The target was a CENP-V/GFA domain-containing protein from the bacterium Vibrio, and the sequence used may be one domain of a longer chain. Proteins of this family typically hold zinc through conserved cysteines. The binder was a nanobody, a single antibody domain of 125 residues that meets its target mainly through three loops, CDR1 to CDR3. Both the structures and the changes in binding described here are what a computational model predicts; none of them was observed in an experiment. Residues are numbered sequentially along each chain as shown, not by an antibody scheme.

Target sequence: MANTGKCLCGNVSLTVESVTGEVLACHCQSCRRWASGAFMPFNAGESIALDGVDSIKIHQSSDHGERAFCSNCGSSLYFFYKPDSTYMVSTGLFEDTSSFSLTKQIFTEEKPSFYELS

Starting binder sequence: DVQLVESGGGLVNPGGSLRLSCAASGRTISTDNVGWFRQAPGKEREFVVAINGGGRTLDAVSLEGRFTISRDNAKNTVYLQINSLRPEDTAVYYCASVTLSKRTIIIGRAKYEYWGQGTLVTVSS

In silico complex, binder last:
């Protein structure tokens, strides 16, 4: 389904109400340590639905952010931004990416010089 | 007429424990996804913990495991056990429910269909 993504091993499914198509790239150090590159989520709003809960781990990576991942395969699932109560969901979970567009880059002052996004 | 009624709130000392109840009437919630939320003064309502129809739970990791949800289907009731209470736990606590497949859990404050009126927990400073 266009609104449902899966981790690499398939143990976790994540469903969003709608896929906005607007993708953000975050270049901060924490995102680069987690994703080995920019973390590129979309904003899924204030709730998500999850299947495969036994394979979900959540790490509080800062006072304002939590990072969820699959405990079996390591796939990033989402970053939860506490101040806005917003689930930023990994675009990599979705097979159909035809509606995705990179519309914003943040923490570009932390971006290493070896790569560029246009 | 569907109602969720929270109870068990009150004034407690730091380090204490409290058990909140969420009793449902007008429908059976035994297979529902049920969540607990809280709202401190001047803050947004935030997710605490949820349980799905299959009995799996997911809690806010910032609460360090101090909040445990459980279900008693014979009483059509869900509980929130709060341990090691701190002044920052002072809030109105709400339960909420939504019908989903028993394997699915909803986290976050949107998508819940039925909400209780809340019960106040005050932790003395």
């Amino acid at each position: 389904m266009a609104n449902t993504g899966k981790c690499l091993c398939g143990n976790v499914s994540l469903t969003v109400e709608s896929v906005t198509g607007e993708v953000l790239a975050c270049h901060c150090q924490s995102c680069r340590r987690w994703a080995s590159g920019a973390f590129m989520p979309f904003n899924a709003g204030e709730s998500i639905a999850l299947d495969g809960v036994d394979s979900i781990k959540i790490h509080q990576s800062s006072d304002h952010g939590e990072r969820a991942f699959c405990s079996n395969c390591g796939s990033s699932l989402y970053f939860f931004y506490k101040p806005d109560s917003t689930y930023m969901v990994s675009t990599g979970l979705f097979e159909d990416t035809s509606s995705f567009s990179l519309t914003k880059q943040i923490f570009t002052e932390e971006k290493p010089s070896f790569y560029e996004l246009s | 007429d569907v109602q969720l009624v929270e109870s068990g709130g009150g004034l407690v000392n730091p380090g204490g424990s409290l058990r909140l109840s969420c009793a449902a009437s007008g429908r059976t919630i035994s297979t529902d996804n049920v969540g607990w939320f809280r709202q401190a003064p001047g803050k947004e309502r935030e997710f605490v913990v949820a349980i799905n129809g299959g009995g799996r739970t997911l809690d806010a990791v910032s609460l360090e495991g101090r909040f445990t949800i459980s279900r008693d289907n014979a009483k059509n009731t869900v509980y929130l056990q709060i341990n090691s209470l701190r002044p920052e736990d002072t809030a109105v606590y709400y339960c909420a429910s939504v019908t989903l497949s028993k394997r699915t859990i909803i986290i976050g404050r949107a998508k819940y269909e039925y909400w209780g009126q809340g019960t106040l927990v005050t932790v003395s400073s």

The site on the target was built largely from strands, with S47, I48, A49, L50, D51, I58, Q60, E66, Y78, K82 and Y87 in strands and E17, E46, G52, V53 and D54 in loops. It therefore combined a greasy centre (I48, L50, V53, I58 and the two tyrosines) with several acidic residues. In the starting model, CDR3 of the binder ran beside the target strand from S47 to D51. Binder I105 and I107 paired backbone to backbone with target L50 and I48, and binder R109 paired with target E46 through both backbone and charge. Binder K111 formed a salt bridge with target E17, and in CDR2 binder R56 did the same with target D54. Binder L58 and V61 rested on target I58.

The first variant carried G108N. G108 sits in CDR3 and, having no side chain, met the target through backbone hydrogen bonds to S47 and Y87. Carrying G108N, the binder was predicted to bind far worse than the running best, which stayed as it was. The model found no placement it could trust, so no new contacts could be read. Asparagine adds a polar side chain where there had been none, and the site may have had little room for it.

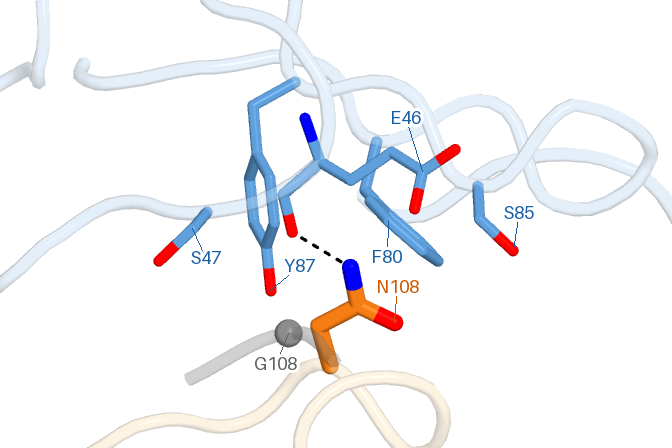
Close-up of G108N, with the old side chain in gray, the new one in orange and target residues E46, S47, F80, S85 and Y87 in blue. In every panel, a dashed line is a polar contact in that particular model; only those that persist from model to model count as bonds in the text.

The next variant combined I105V + I106L + G108S, all in CDR3. I105 shared a backbone pairing with target L50 and lay against L50 and V53, I106 lay against target A49, and G108 made its backbone bonds to S47 and Y87. The predicted binding outlook for the trio was strongly negative, and the running best was kept. Again the binder had no reliable position in the model. The three changes were not separated, so none can be blamed, although the serine, like the asparagine before it, put a side chain in place of glycine.

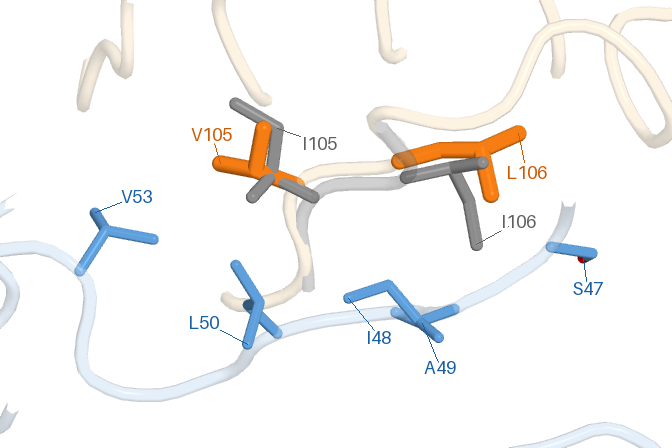
Close-up of I105V and I106L beside target residues S47, I48, A49, L50 and V53.

R56Y + R103T + I107Y followed. R56 held target D54 by charge, R103 only grazed target L50 and D51, and I107 was the most embedded of the three: it bonded through its backbone to S47 and I48 and nestled among target I48, L50, Y78 and Y87. On prediction, this variant looked like a large step backward, and it was not carried forward. The model gave no dependable pose. One change removed a charge facing an acid and another put a bulky aromatic ring in a greasy spot, but the result cannot be divided between them.

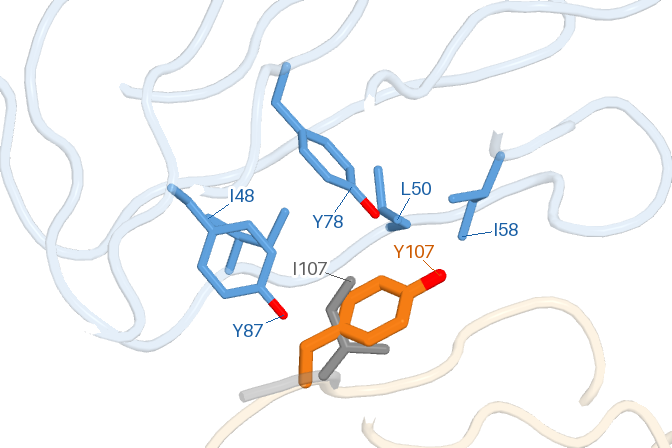
Close-up of I107Y among target residues I48, L50, I58, Y78 and Y87.

I107T tested the same CDR3 position alone, replacing the isoleucine that sat among target I48, L50, Y78 and Y87. Relative to the running best, I107T was predicted to make the interaction with the target much weaker, and the running best was unchanged. No trustworthy arrangement emerged. Threonine is smaller and more polar than isoleucine, which probably made it a poorer partner for these greasy neighbours.

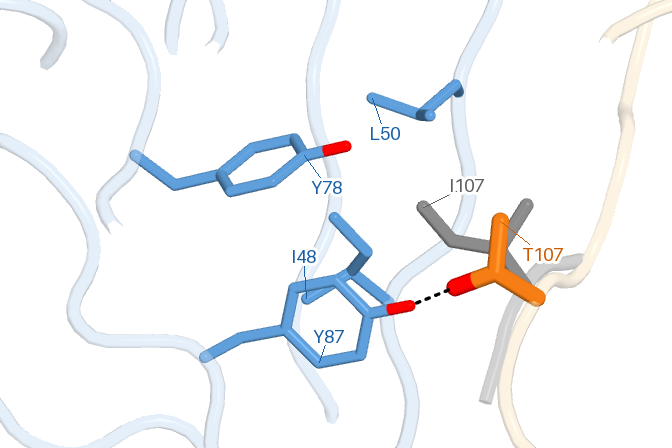
Close-up of I107T with target residues I48, L50, Y78 and Y87.

K111L changed the far end of CDR3, where the lysine touched target S47 and paired its positive charge with E17. Carrying K111L, the binder was predicted to bind better than the running best, and the change was carried forward. L111 still rested on target S47, but the salt bridge with E17 was gone, as was a contact between binder V61 and target Q60. The listed contacts do not explain the gain; at most, they suggest that the charge pair was worth less than it appeared.

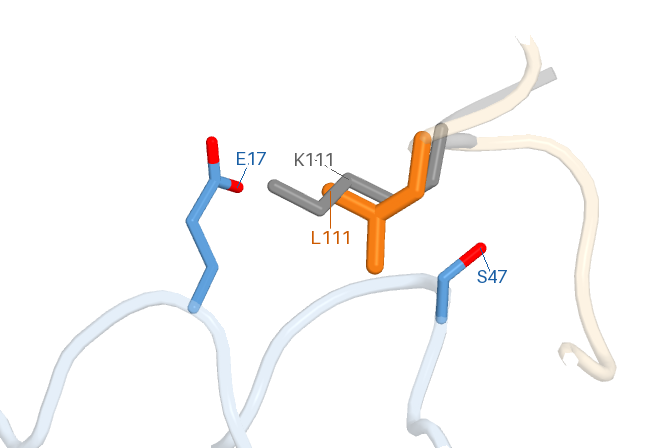
Close-up of K111L with target residues E17 and S47.

I105L exchanged one greasy CDR3 side chain for another of the same size. The isoleucine had paired through its backbone with target L50 and lain against L50 and V53. The predicted outlook was neutral, and the running best stayed in place. L105 kept the backbone pairing and the contact with V53 but no longer leaned on L50. The similar size and greasiness of the two side chains probably account for the small effect.

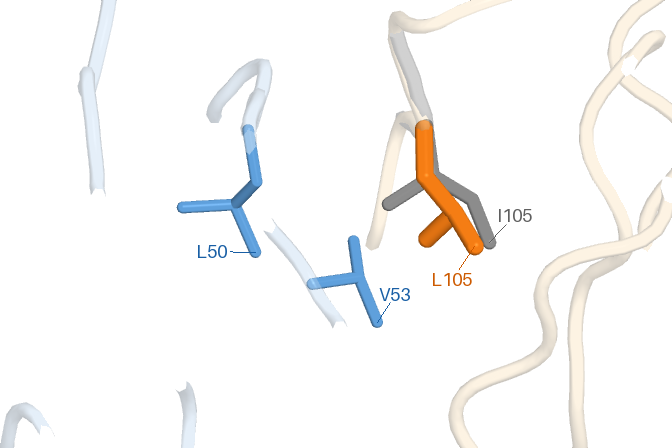
Close-up of I105L with target residues L50 and V53.

R103S altered a CDR3 residue that had only skimmed target L50, D51 and G52. By prediction, the variant looked like a wash, and it was not adopted. S103 formed a hydrogen bond to target D51, and the backbone of neighbouring T104 gained one to the same residue. These additions brought no predicted benefit, and the contacts do not show why.

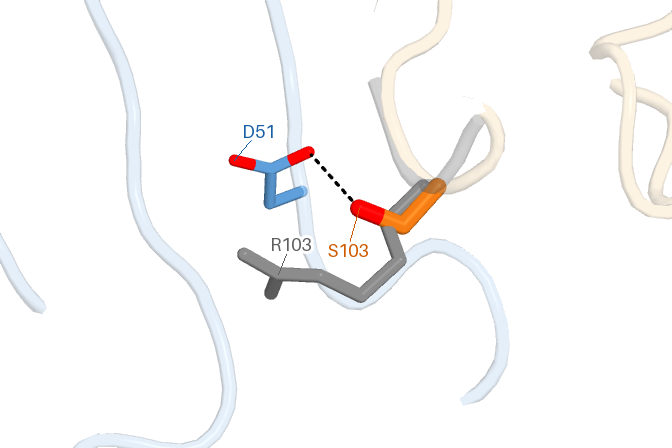
Close-up of R103S with target residue D51.

R56W returned to CDR2, where the arginine touched target D54 and formed a salt bridge with it. Relative to the running best, R56W was predicted to make the interaction much weaker, and the arginine was retained. W56 still lay against D54, while binder V61 gained contact with target Q60 and R103 with target D51. Tryptophan has no charge with which to answer the aspartate, and this loss probably outweighed the extra contacts.

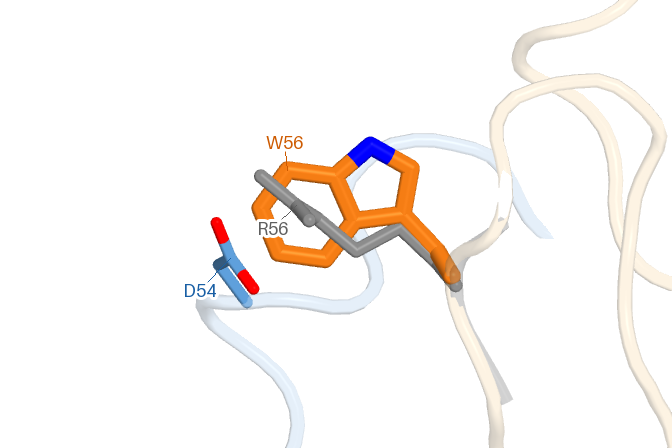
Close-up of R56W with target residue D54.

The following variant joined R56E + R103Y + L111I. R56 bridged to target D54, R103 merely brushed L50, D51 and G52, and L111 rested on S47. Carrying these three changes, the binder was predicted to bind far worse than the running best, which remained the same. E56 touched target V53 but set a negative charge close to that of D54, Y103 hardly met the target, and I111 moved to E17. The backbone hydrogen bonds from I107 to S47 and from G108 to S47 and Y87 also disappeared. Repulsion between like charges is a plausible contributor, but the changes were not tested apart.

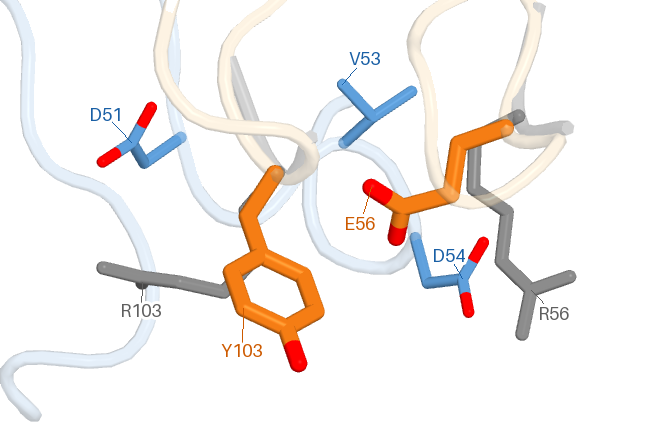
Close-up of R56E and R103Y with target residues D51, V53 and D54.

I106V shortened a CDR3 side chain that had rested on target A49. The predicted outlook was positive, and V106 joined the running best. The valine made only light contact with target S47, I48 and A49, while L111 gained contact with I48. Valine is slightly smaller than isoleucine, which may have eased the fit here, though the contacts alone do not establish it.

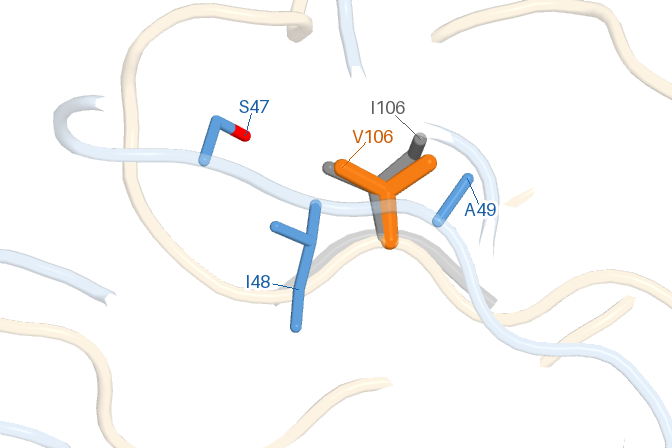
Close-up of I106V with target residues S47, I48 and A49.

R103Y + I105R + L111M came next. R103 had little contact with the target, I105 paired with the L50 backbone and lay against V53, and L111 touched E17, S47 and I48 while its backbone bonded to S47. The prediction made this variant look like a large step backward, and it was set aside. The binder could not be placed with confidence. Arginine at 105 would bring a charge to a position facing greasy L50 and V53, a likely handicap, but its share of the loss was not isolated.

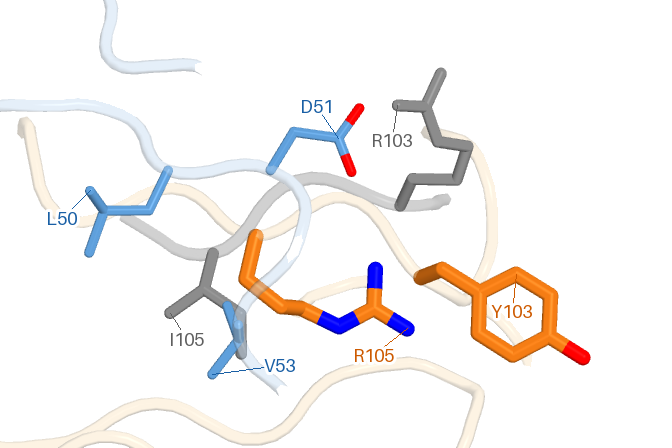
Close-up of I105R and R103Y with target residues L50, D51 and V53.

I105L was then tried again, now alongside L111 and V106. As before, the isoleucine paired with the backbone of target L50 and lay against V53. Relative to the running best, the change was predicted to make the interaction neither stronger nor weaker, and it was not kept. L105 preserved both contacts, while binder R56 lost its touch on target V53. The likeness of the two side chains again offers the simplest reading.

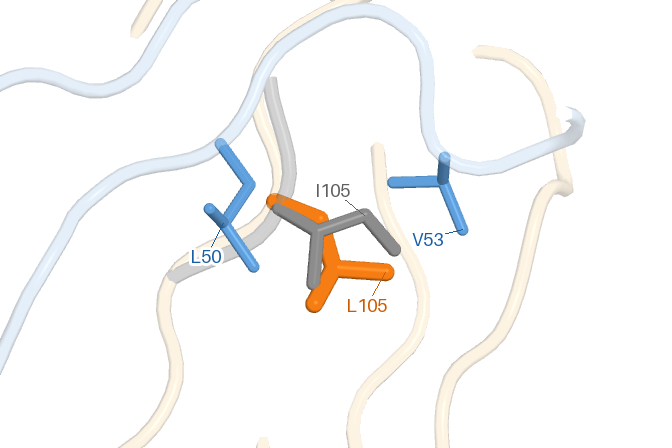
Close-up of I105L, in the binder carrying L111 and V106, with target residues L50 and V53.

N33S + L100V + I105L placed that leucine in a set of three. N33, in CDR1, and L100, in CDR3, had no steady contact with the target, whereas I105 held L50 and V53. Carrying all three, the binder was predicted to bind better than the running best, and the whole set was carried forward. S33 and V100 still made no steady contact, L105 kept those of the isoleucine, and the backbone bond from A110 to target S47 was lost. Since I105L alone had been neutral in this same background, the gain probably needed N33S, L100V or both, but the contacts do not show how.

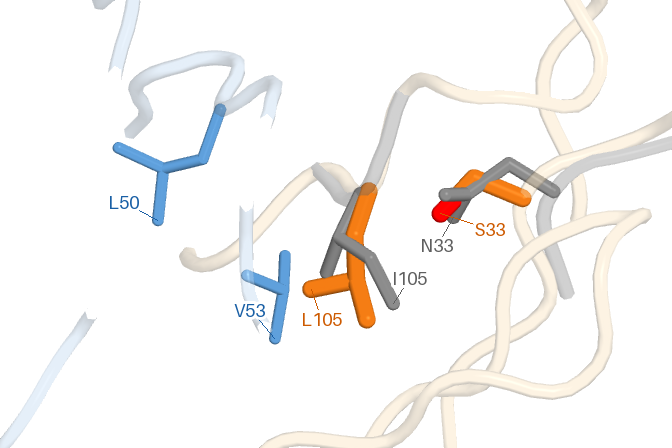
Close-up of I105L and N33S with target residues L50 and V53.

V106I + I107T + L111Q changed three CDR3 positions. V106 rested on target A49, I107 sat among I48, L50, Y78 and Y87, and L111 touched E17, S47 and I48. The predicted outlook was strongly negative, and the running best was retained. No definite pose was obtained. I107T had also failed alone in an earlier background, so a loss of greasy contact there may well have contributed; the other two changes cannot be judged from this variant.

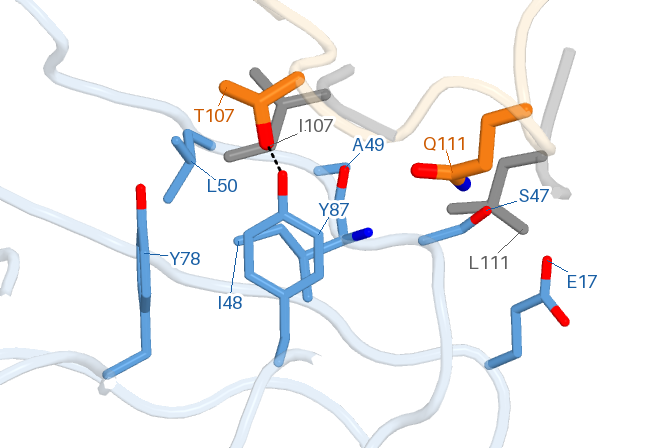
Close-up of I107T and L111Q with target residues E17, S47, I48, A49, L50, Y78 and Y87.

R56T + G108Y + L111W replaced the arginine bridged to target D54, the glycine bonded through its backbone to S47 and Y87, and the leucine lying against E17, S47 and I48. This variant, too, was assessed by prediction alone, and it looked like a large step backward; nothing was carried forward. T56 kept a hydrogen bond to D54 but not the salt bridge. Y108 reached E17, E46 and S47, and W111 spread from T15 to A49, while L58, T104 and V106 lost contacts with target I58, A49 and A49 respectively. More contact thus did not mean better predicted binding, and the bulky newcomers may have displaced useful neighbours.

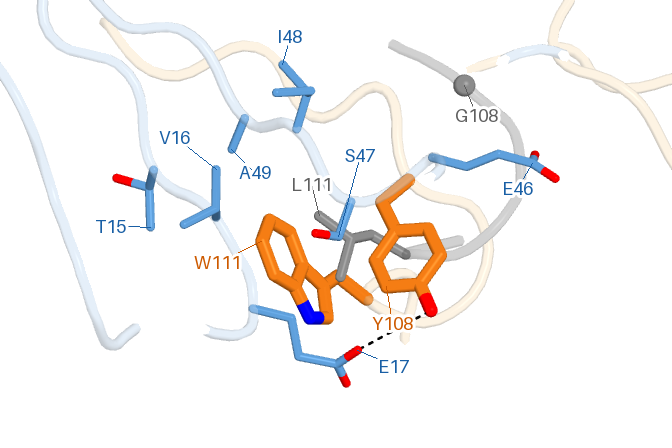
Close-up of L111W and G108Y with target residues T15, V16, E17, E46, S47, I48 and A49.

G108W put the largest natural side chain at the glycine whose backbone bonded to target S47 and Y87. Relative to the running best, G108W was predicted to make the interaction much weaker, and the glycine stayed. The model offered no pose worth interpreting. Bulk at a position that previously had no side chain is the likely difficulty.

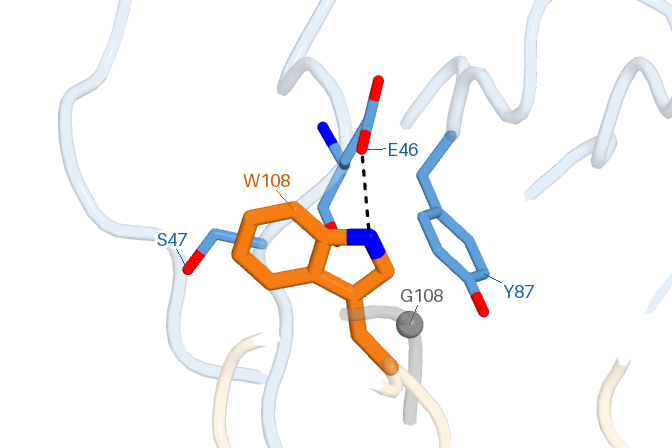
Close-up of G108W with target residues E46, S47 and Y87.

L105V trimmed the leucine that paired with the backbone of target L50 and lay against V53. Carrying L105V, the binder was predicted to bind like the running best, and leucine was kept. V105 retained both contacts, although binder R56 lost its packing against V53 and D54, and L58 lost V53. Valine is also greasy, which probably explains why so little changed.

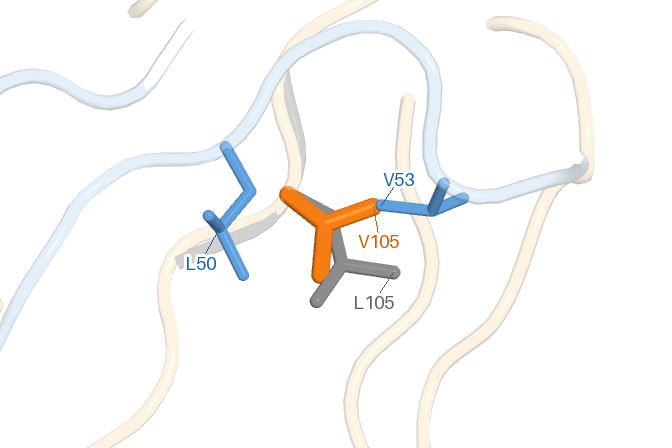
Close-up of L105V with target residues L50 and V53.

G108Y tested tyrosine on its own at the glycine that bonded through its backbone to target S47 and Y87. The predicted outlook was strongly negative, and the running best was unchanged. No reliable pose was found. Tyrosine's size again seems the likely obstacle, and the result suggests that G108Y could have accounted for much of the loss when it was combined with R56T and L111W.

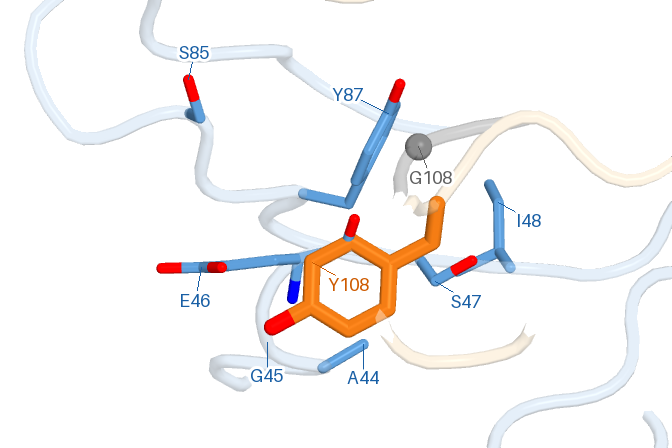
Close-up of G108Y, with the variant laid onto the earlier design's pose, near target residues A44, G45, E46, S47, I48, S85 and Y87.

The overall best was therefore the binder carrying N33S + L100V + I105L + I106V + K111L, predicted to bind far better than the starting design.

Final binder sequence: DVQLVESGGGLVNPGGSLRLSCAASGRTISTDSVGWFRQAPGKEREFVVAINGGGRTLDAVSLEGRFTISRDNAKNTVYLQINSLRPEDTAVYYCASVTVSKRTLVIGRALYEYWGQGTLVTVSS

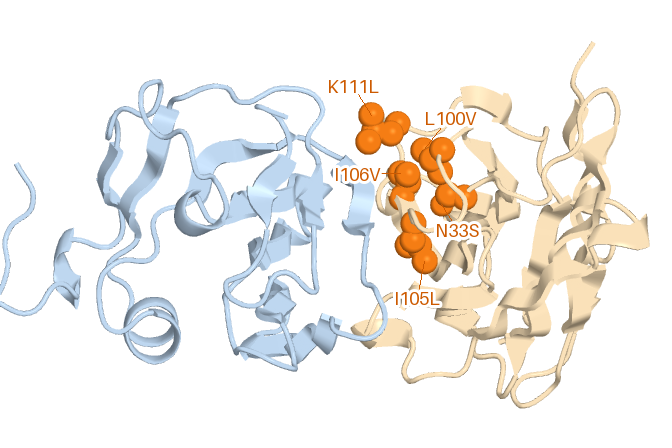
The whole final complex, with the target in pale blue, the binder in pale orange and the side chains that differ from the start as orange spheres.

Taken together, the predictions favor a binder whose CDR3 runs along the target strand from S47 to D51 and keeps its backbone bonds there. Position 108 should remain glycine: asparagine, tryptophan and tyrosine each failed alone, and serine failed in company. Position 107 calls for a greasy side chain the size of isoleucine among I48, L50, Y78 and Y87; threonine failed alone, and tyrosine failed only as part of a set. Position 105, facing L50 and V53, accepted isoleucine, leucine or valine almost equally, while a charged arginine there appeared only in a failed combination. At 106, against A49, valine was favored over isoleucine.

At the acidic edges, charge mattered unevenly. Arginine at 56 is worth keeping opposite D54, since tryptophan failed alone and tyrosine, glutamate and threonine all failed in combinations. At 111, by contrast, leucine was favored over lysine despite the lost bridge to E17; isoleucine, methionine, glutamine and tryptophan were tried there only alongside other changes, so their own effects remain open. Position 103 tolerated serine without gain. The joint benefit of N33S and L100V, away from the target, also remains unassigned. Binder R109, which pairs with target E46, was never varied, so its importance is presumed from its contacts alone. What the predictions advise against is bulk at 108, polarity at 107, loss of the positive charge at 56, and counting contacts as though each one must help.